The target was a thioesterase domain-containing protein from Novosphingobium malaysiense.

Target sequence: MADKGNNALLGIRYHAHSPEWIELAMPWSEAFVDDPAAGSMATGAIMTLLDNTAGTSIYLQRGGFLPQVTLDLRADYLRPAKPRSTIICRSECFKWNASTALTRGIAYDETPEDPVCHVTATFMLL

Starting nanobody, numbered sequentially: QVQLQESGGGLVQAGGSLRLSCAASGSISSDAFMGWYRQAPGKQREFVAISMGEYIKYAGSVKGRFTISRDNAKNTVYLQMNSLEPEDTAVYYCNVVQDQEEYWGQGTQVTVSA

Structure prediction before any mutation:
């Protein structure tokens, strides 16, 4: 599908984990920069990383790649990503029931103590 | 683009051990989502063990008895099954998810006799 192709083009890869969260990384690429003068990764590419990481946290919680649909994903940006930086997203599935899962997390470029954005999402479990 | 071939199933007495292998054709990322699932007769398929990068999770019923591992050089995933019980009898399936594409093997039968 076109949406799956976007993830492959962005090079999104496992970065790290804890018992509660998963981190995926998106390497910097000139192809995903909207403003060459700024050099920061485009918001659309970052949003794709956020959605993918949130969904992955739910797949891990469910024990498999089961059908799910993003109902809502909100990112509160604190600053632009630093130029030419890999972006890392951390997501935790912190609440769920039979039909719905909630995630929370951050994206950062250098350290999680200085995030680029905070993210929350709601998924419908199919 | 990825084809999976399970092997290592068979008949074993309770308390015994088996090692399942899942060989993949084509390249699999070292951080691909990989897992083992099983389906006993008349039951729904259930996860047994999953991994992604260094993350590993086991189903409660097999934790401490089963170990998932992988050999990236051989594109192969393993499931070491120890202290087998008759309740472990099922068809075991290997699963790989890469770039949100799911790949499944055909399954290998494990039968544990009392």
């Amino acid at each position: 599908m076109a949406d799956k192709g976007n993830n492959a083009l962005l090079g999104i890869r496992y970065h790290a984990h804890s018992p509660e969260w998963i981190e995926l990384a998106m390497p910097w690429s000139e192809a995903f920069v909207d403003d060459p003068a700024a050099g920061s990764m485009a918001t659309g590419a970052i949003m794709t990383l956020l959605d993918n990481t949130a969904g992955t946290s739910i797949y891990l919680q469910r024990g498999g790649f089961l059908p799910q649909v993003t109902l809502d994903l909100r990112a509160d940006y604190l600053r632009p990503a630093k130029p030419r930086s890999t972006i890392i997203c951390r997501s935790e599935c912190f609440k769920w029931n039979a039909s719905t899962a909630l995630t929370r997390g951050i994206a950062y470029d250098e350290t999680p103590e200085d995030p680029v954005c905070h993210v929350t999402a709601t998924f419908m479990l199919l | 683009q990825v084809q999976l071939q399970e092997s290592g199933g068979g008949l074993v007495q309770a308390g015994g051990s088996l090692r399942l292998s899942c060989a993949a054709s084509g390249s699999i990322s070292s951080d691909a989502f990989m897992g083992w699932y099983r389906q006993a007769p008349g039951k729904q398929r259930e996860f047994v063990a999953i991994s992604m990068g260094e993350y590993i999770k086991y189903a409660g019923s097999v934790k401490g008895r089963f170990t998932i591992s992988r050999d990236n050089a051989k594109n192969t995933v393993y499931l070491q099954m120890n202290s087998l019980e008759p309740e472990d009898t099922a068809v075991y399936y290997c699963n790989v998810v890469q770039d949100q594409e799911e790949y499944w093997g055909q399954g290998t039968q494990v039968t544990v006799s009392a």

Structures and binding effects were all computed, not measured, and reflect how a structure prediction model judged each interface.

Step 1, p.Tyr55Thr/p.Gln100Lys, was predicted to diminish binding sharply. In the parent, Tyr55 in CDR2 had rested against target His17 and Leu60, and Gln100 in CDR3 against target Lys4. The variant could not be placed reliably. Threonine may have been too short, or the new lysine repelled by Lys4.

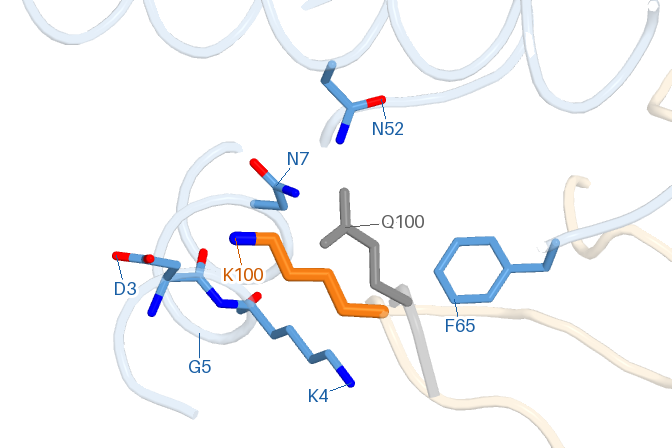
Binder p.Gln100Lys overlaid on the parent's pose near target Lys4 and Asn7, with the old side chain gray, the new orange and target residues blue. Throughout, dashed lines are the polar contacts of just the one model drawn; the discussion ignores those that don't recur across predictions.

In step 2, p.Asp31Glu/p.Met52Asn/p.Asp99Gly, predicted affinity fell steeply. The parent's Asp31 in CDR1 had met target Arg13 and hydrogen-bonded to the Tyr14 backbone, while its Asp99 only grazed the target. No dependable pose remained. Binder Met52 had lain against target Ile22 and Thr56, a largely nonpolar spot that may have suited asparagine poorly.

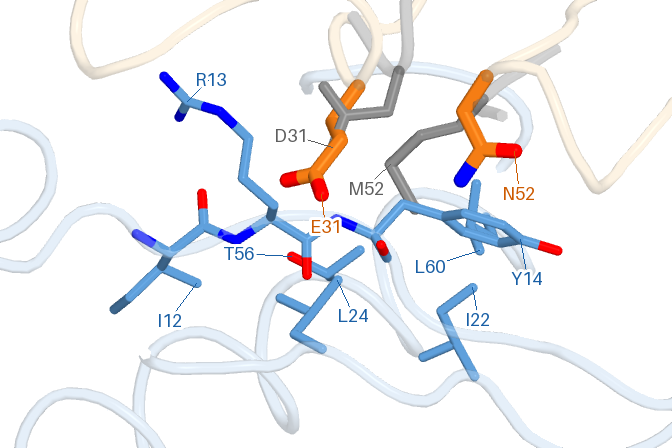
Binder p.Met52Asn and p.Asp31Glu overlaid on the parent's pose, with target Arg13, Tyr14, Ile22 and Thr56.

Step 3, p.Asp31Lys/p.Glu101Pro, was expected to give a much weaker binder. It put a positive charge beside target Arg13 and removed the acid that had formed a salt bridge with target Lys4. Either could explain the uncertain pose, as could proline stiffening CDR3.

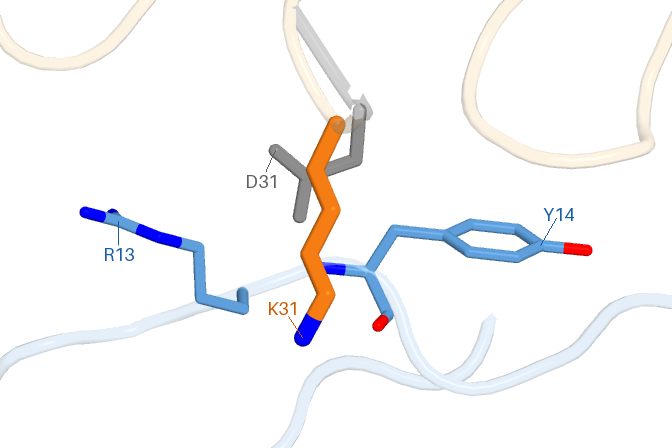
Binder p.Asp31Lys overlaid on the parent's pose beside target Arg13 and Tyr14.

With p.Ser29Thr/p.Val97Leu, step 4 was far less likely to bind, by the model. Binder Ser29 had only brushed target Arg13, and Val97 had sat against Phe65 in a target loop. Leucine might have crowded that ring, but the old contacts did not clearly explain why such mild changes left the pose unresolved.

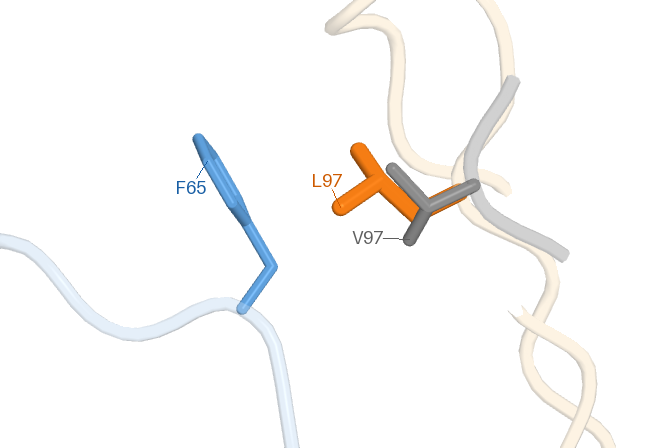
Binder p.Val97Leu beside target Phe65.

Predicted affinity decreased in step 5, p.Phe33Trp/p.Gln100Leu, though less severely. Binder Phe33 had leaned on target Leu60 and Gly64, where a helix gives way to a loop. Tryptophan may have been too bulky there, or leucine a poor neighbor for target Lys4. The new contacts could not be established.

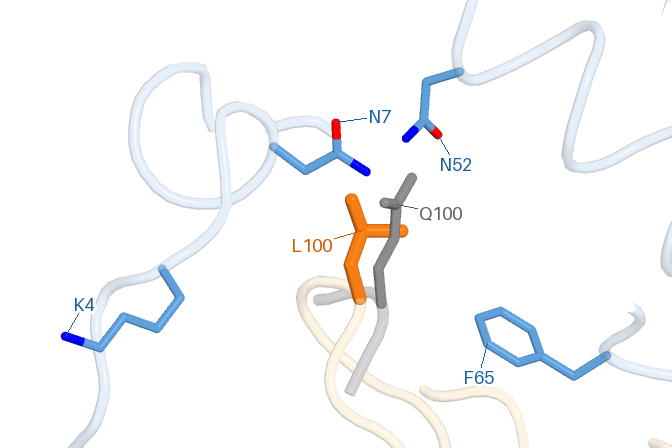
Binder p.Gln100Leu near target Lys4, Asn7, Asn52 and Phe65.

Step 6, p.Phe33Tyr/p.Gly53Tyr/p.Tyr55Phe, was predicted to diminish binding greatly and gave no trustworthy pose. The binder's ring against target Leu60 and Gly64 gained a hydroxyl, while its ring against His17 and Leu60 lost one. Binder Gly53, which had skimmed target Tyr14, may have lacked room for a large side chain.

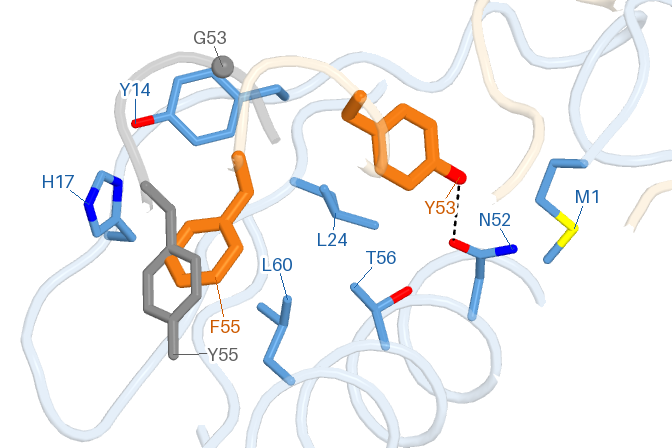
Binder p.Tyr55Phe and p.Gly53Tyr near target Tyr14, His17 and Leu60.

For step 7, p.Phe33Gly/p.Tyr55Leu, predicted affinity again fell heavily. Both lost rings had touched target Leu60. Glycine offered no side chain and leucine no flat face, so reduced packing plausibly explained the failure to settle on a pose.

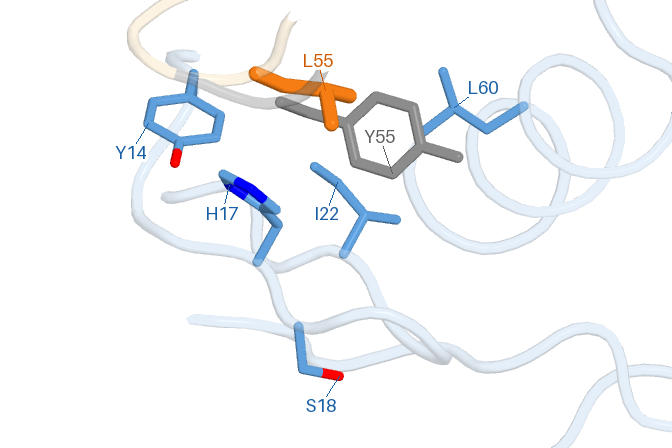
Binder p.Tyr55Leu near target His17, Ile22 and Leu60.

Step 8, p.Ser29Phe/p.Met52Leu, was predicted to boost binding greatly. Binder Phe29 lay against target Arg13, which serine had hardly reached, and aromatic rings pair well with arginine's flat, charged end. Leu52 kept methionine's contact with target Ile22 and exchanged Thr56 for Tyr14 and Leu60, perhaps filling that hydrophobic patch better. Binder Phe33 shifted from target Gly64 to Phe65, and Asp31 lost its hydrogen bond to the Tyr14 backbone. Neither change was tested alone, and both were carried into the new parent.

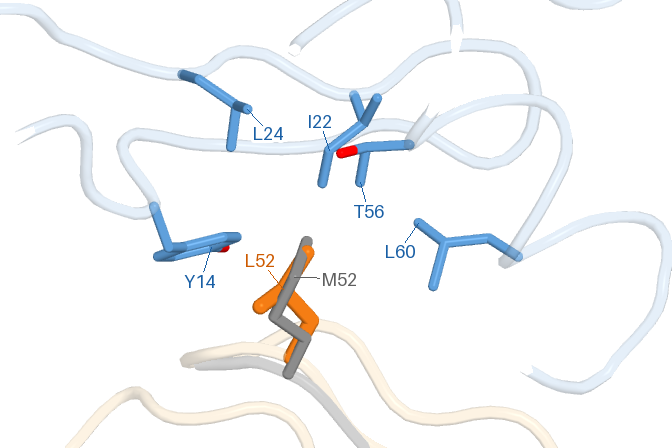
Binder p.Met52Leu among target Tyr14, Ile22, Leu24, Thr56 and Leu60.

Step 9, p.Leu52Phe/p.Gly53Met/p.Glu54Val, was expected to yield a far weaker binder. The parent's Leu52 had fitted among target Tyr14, Ile22 and Leu60, with Gly53 and Glu54 also beside Tyr14. Added bulk may have overfilled this stretch of CDR2, though no reliable pose was available to show it.

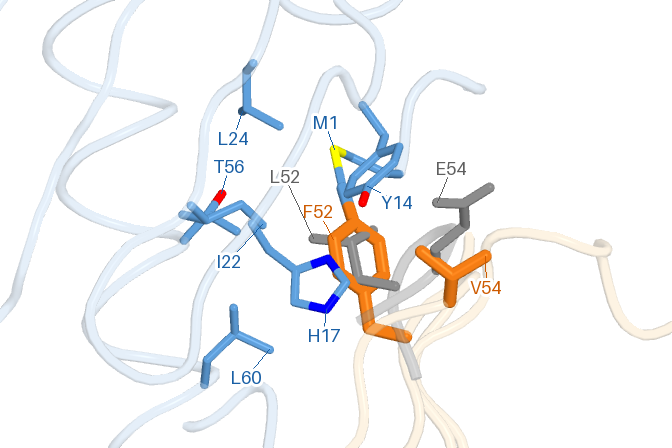
Binder p.Leu52Phe and p.Glu54Val near target Tyr14, Ile22 and Leu60.

Predicted affinity decreased markedly with step 10, p.Phe33Tyr/p.Tyr55Gln/p.Glu101Tyr, and the placement became uncertain. Binder Glu101 had made no consistent contact in this parent. Likelier causes were the hydroxyl added near target Leu60 and Phe65, or the ring removed from His17 and Leu60.

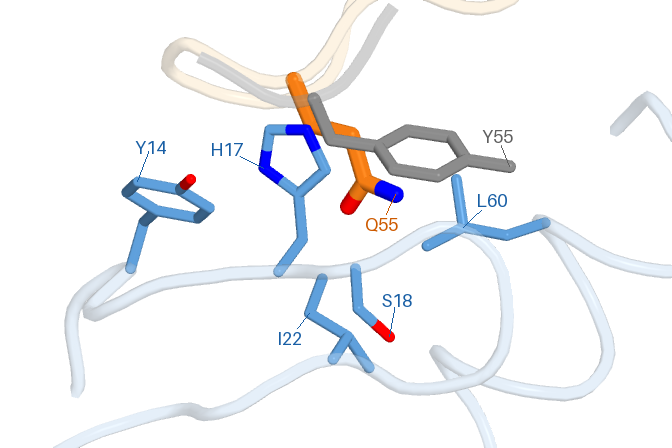
Binder p.Tyr55Gln near target His17 and Leu60.

By the model, step 11, p.Tyr55Lys/p.Val97Asp, was much less likely to bind. Charged groups replaced the side chains that had covered target His17, Leu60 and Phe65. Burying a charge without a partner is costly, which may be why no convincing pose emerged.

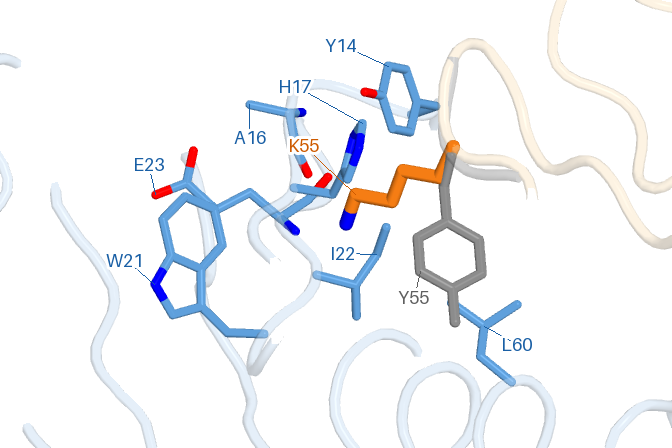
Binder p.Tyr55Lys overlaid on the parent's pose near target His17, Ile22 and Leu60.

In step 12, p.Phe29Tyr/p.Ser30His/p.Tyr55Phe, predicted affinity rose. Binder Tyr29 stayed against target Arg13, and Phe55 against His17 and Leu60, while position 30 made no lasting contact before or after. These similar contacts did not explain the gain, but suggested that the hydroxyl at 55 was dispensable and that the loss in step 6 came from the other changes. This variant became the parent.

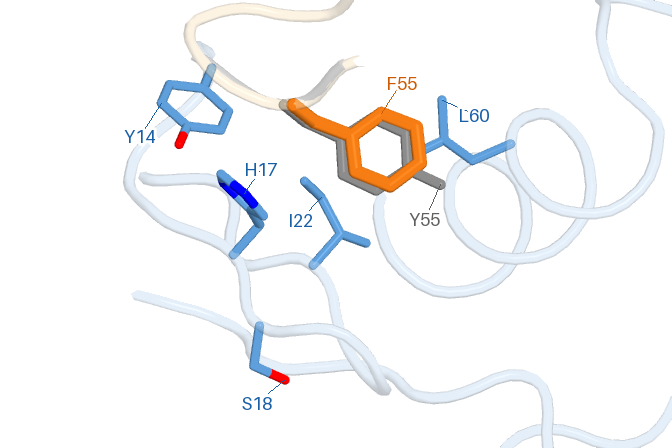
Binder p.Tyr55Phe near target His17 and Leu60.

Step 13, p.Glu54Asp/p.Glu102Gln, was expected to give a stronger binder. The shorter Asp54 still met target Tyr14. In CDR3, Glu102 had only skirted target Phe65, whereas Gln102 hydrogen-bonded to its backbone. An amide can donate a hydrogen bond where a charged carboxylate cannot, which may have helped, though the changes were not separated. Both were kept.

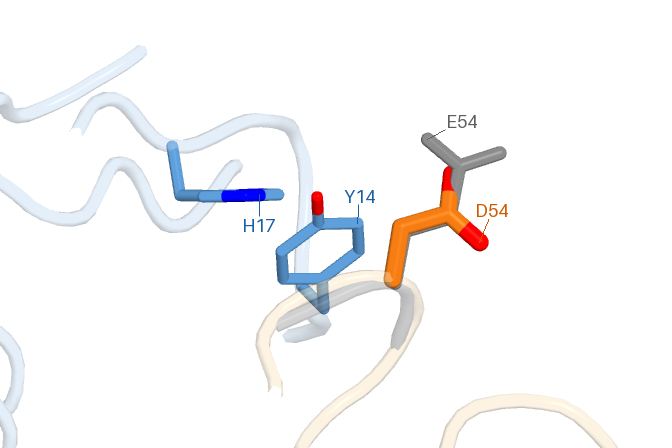
Binder p.Glu54Asp beside target Tyr14 and His17.

Step 14, p.Tyr29Ser/p.Leu52Ile/p.Phe55Tyr, lowered predicted affinity substantially and left the pose in doubt. It removed the ring from target Arg13 and restored the hydroxyl at binder position 55. Both starting residues had been tolerated earlier, so isoleucine, branching nearer the backbone than leucine, may also have fitted poorly among target Tyr14, Ile22 and Leu60.

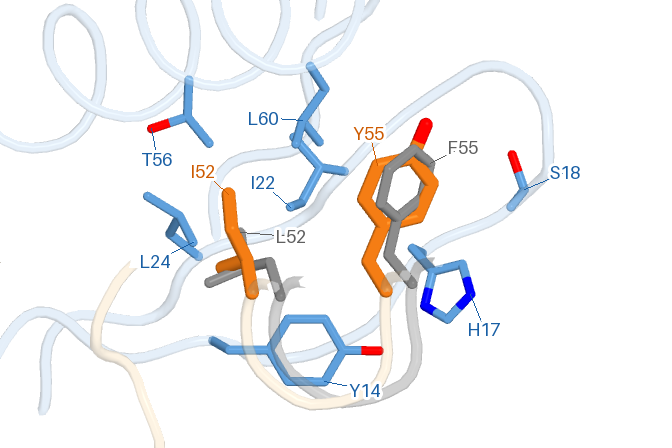
Binder p.Leu52Ile and p.Phe55Tyr near target Tyr14, His17, Ile22 and Leu60.

With step 15, p.Tyr29Asn/p.Phe33Ser, predicted affinity fell a long way. Small polar residues replaced the CDR1 rings that had rested on target Arg13, Leu60 and Phe65. They probably covered too little of that surface, and the model found no secure placement.

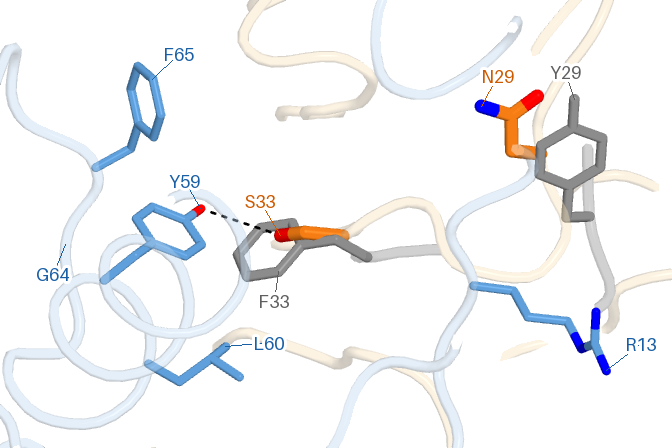
Binder p.Phe33Ser and p.Tyr29Asn near target Arg13, Leu60 and Phe65.

Step 16, p.Phe33Met/p.Gly53Phe, was predicted to diminish binding strongly, again without a credible pose. Methionine was hydrophobic but lacked the ring that had met target Leu60 and Phe65. Phenylalanine may also have crowded the space beside target Tyr14 or strained the binder's backbone at the former glycine.

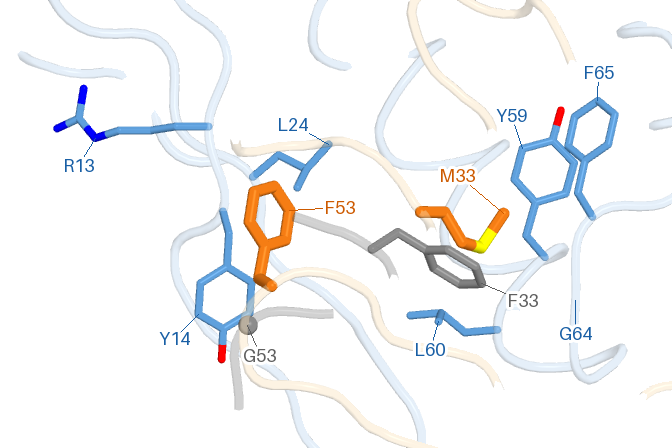
Binder p.Phe33Met and p.Gly53Phe near target Tyr14, Leu60 and Phe65.

The best design came from step 13 and carried p.Ser29Tyr/p.Ser30His/p.Met52Leu/p.Glu54Asp/p.Tyr55Phe/p.Glu102Gln. It had a confidently modelled interface and was expected to be a far stronger binder than the starting nanobody.

Final sequence: QVQLQESGGGLVQAGGSLRLSCAASGSIYHDAFMGWYRQAPGKQREFVAISLGDFIKYAGSVKGRFTISRDNAKNTVYLQMNSLEPEDTAVYYCNVVQDQEQYWGQGTQVTVSA

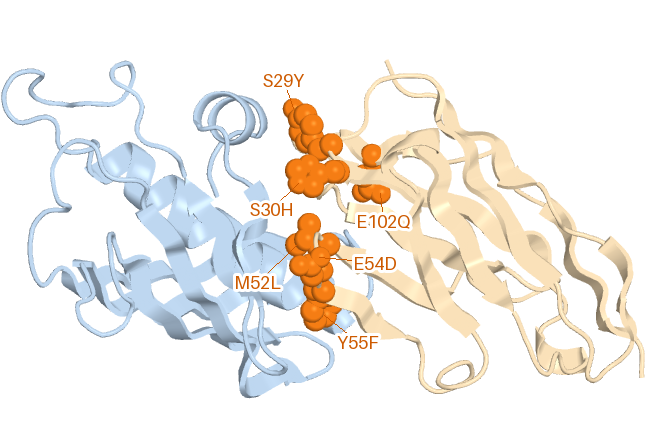
The final complex, with the target pale blue, the binder pale orange and side chains that differ from the start as orange spheres.

Overall, the predictions favored hydrophobic packing around target Leu60, supplied by binder Phe33, Ile50, Leu52 and Phe55, with Leu52 and Phe55 also reaching the strand residues Tyr14, Ile22 and His17. Binder Phe33 and Val97 covered target Phe65, and framework Phe47 met Gly63. Hydrogen bonds to the target backbone came from binder Tyr37 at Gly63, Lys57 at Leu60 and Gln61, and Gln102 at Phe65.

At the target's positive residues, the favored design offered an aromatic ring at position 29 and a salt bridge from Asp31 to Arg13, and another salt bridge from Glu101 to Lys4. Binder Asp99 and Gln100 lay along that Lys4 helix, and Asp54 against target Tyr14.

The predictions argued against replacing binder Phe33 or Val97, enlarging Gly53, removing the ring at 55, putting asparagine, isoleucine or phenylalanine at 52, or facing target Arg13 and Lys4 with lysine. Because every step combined changes, these preferences remained inferences about individual positions.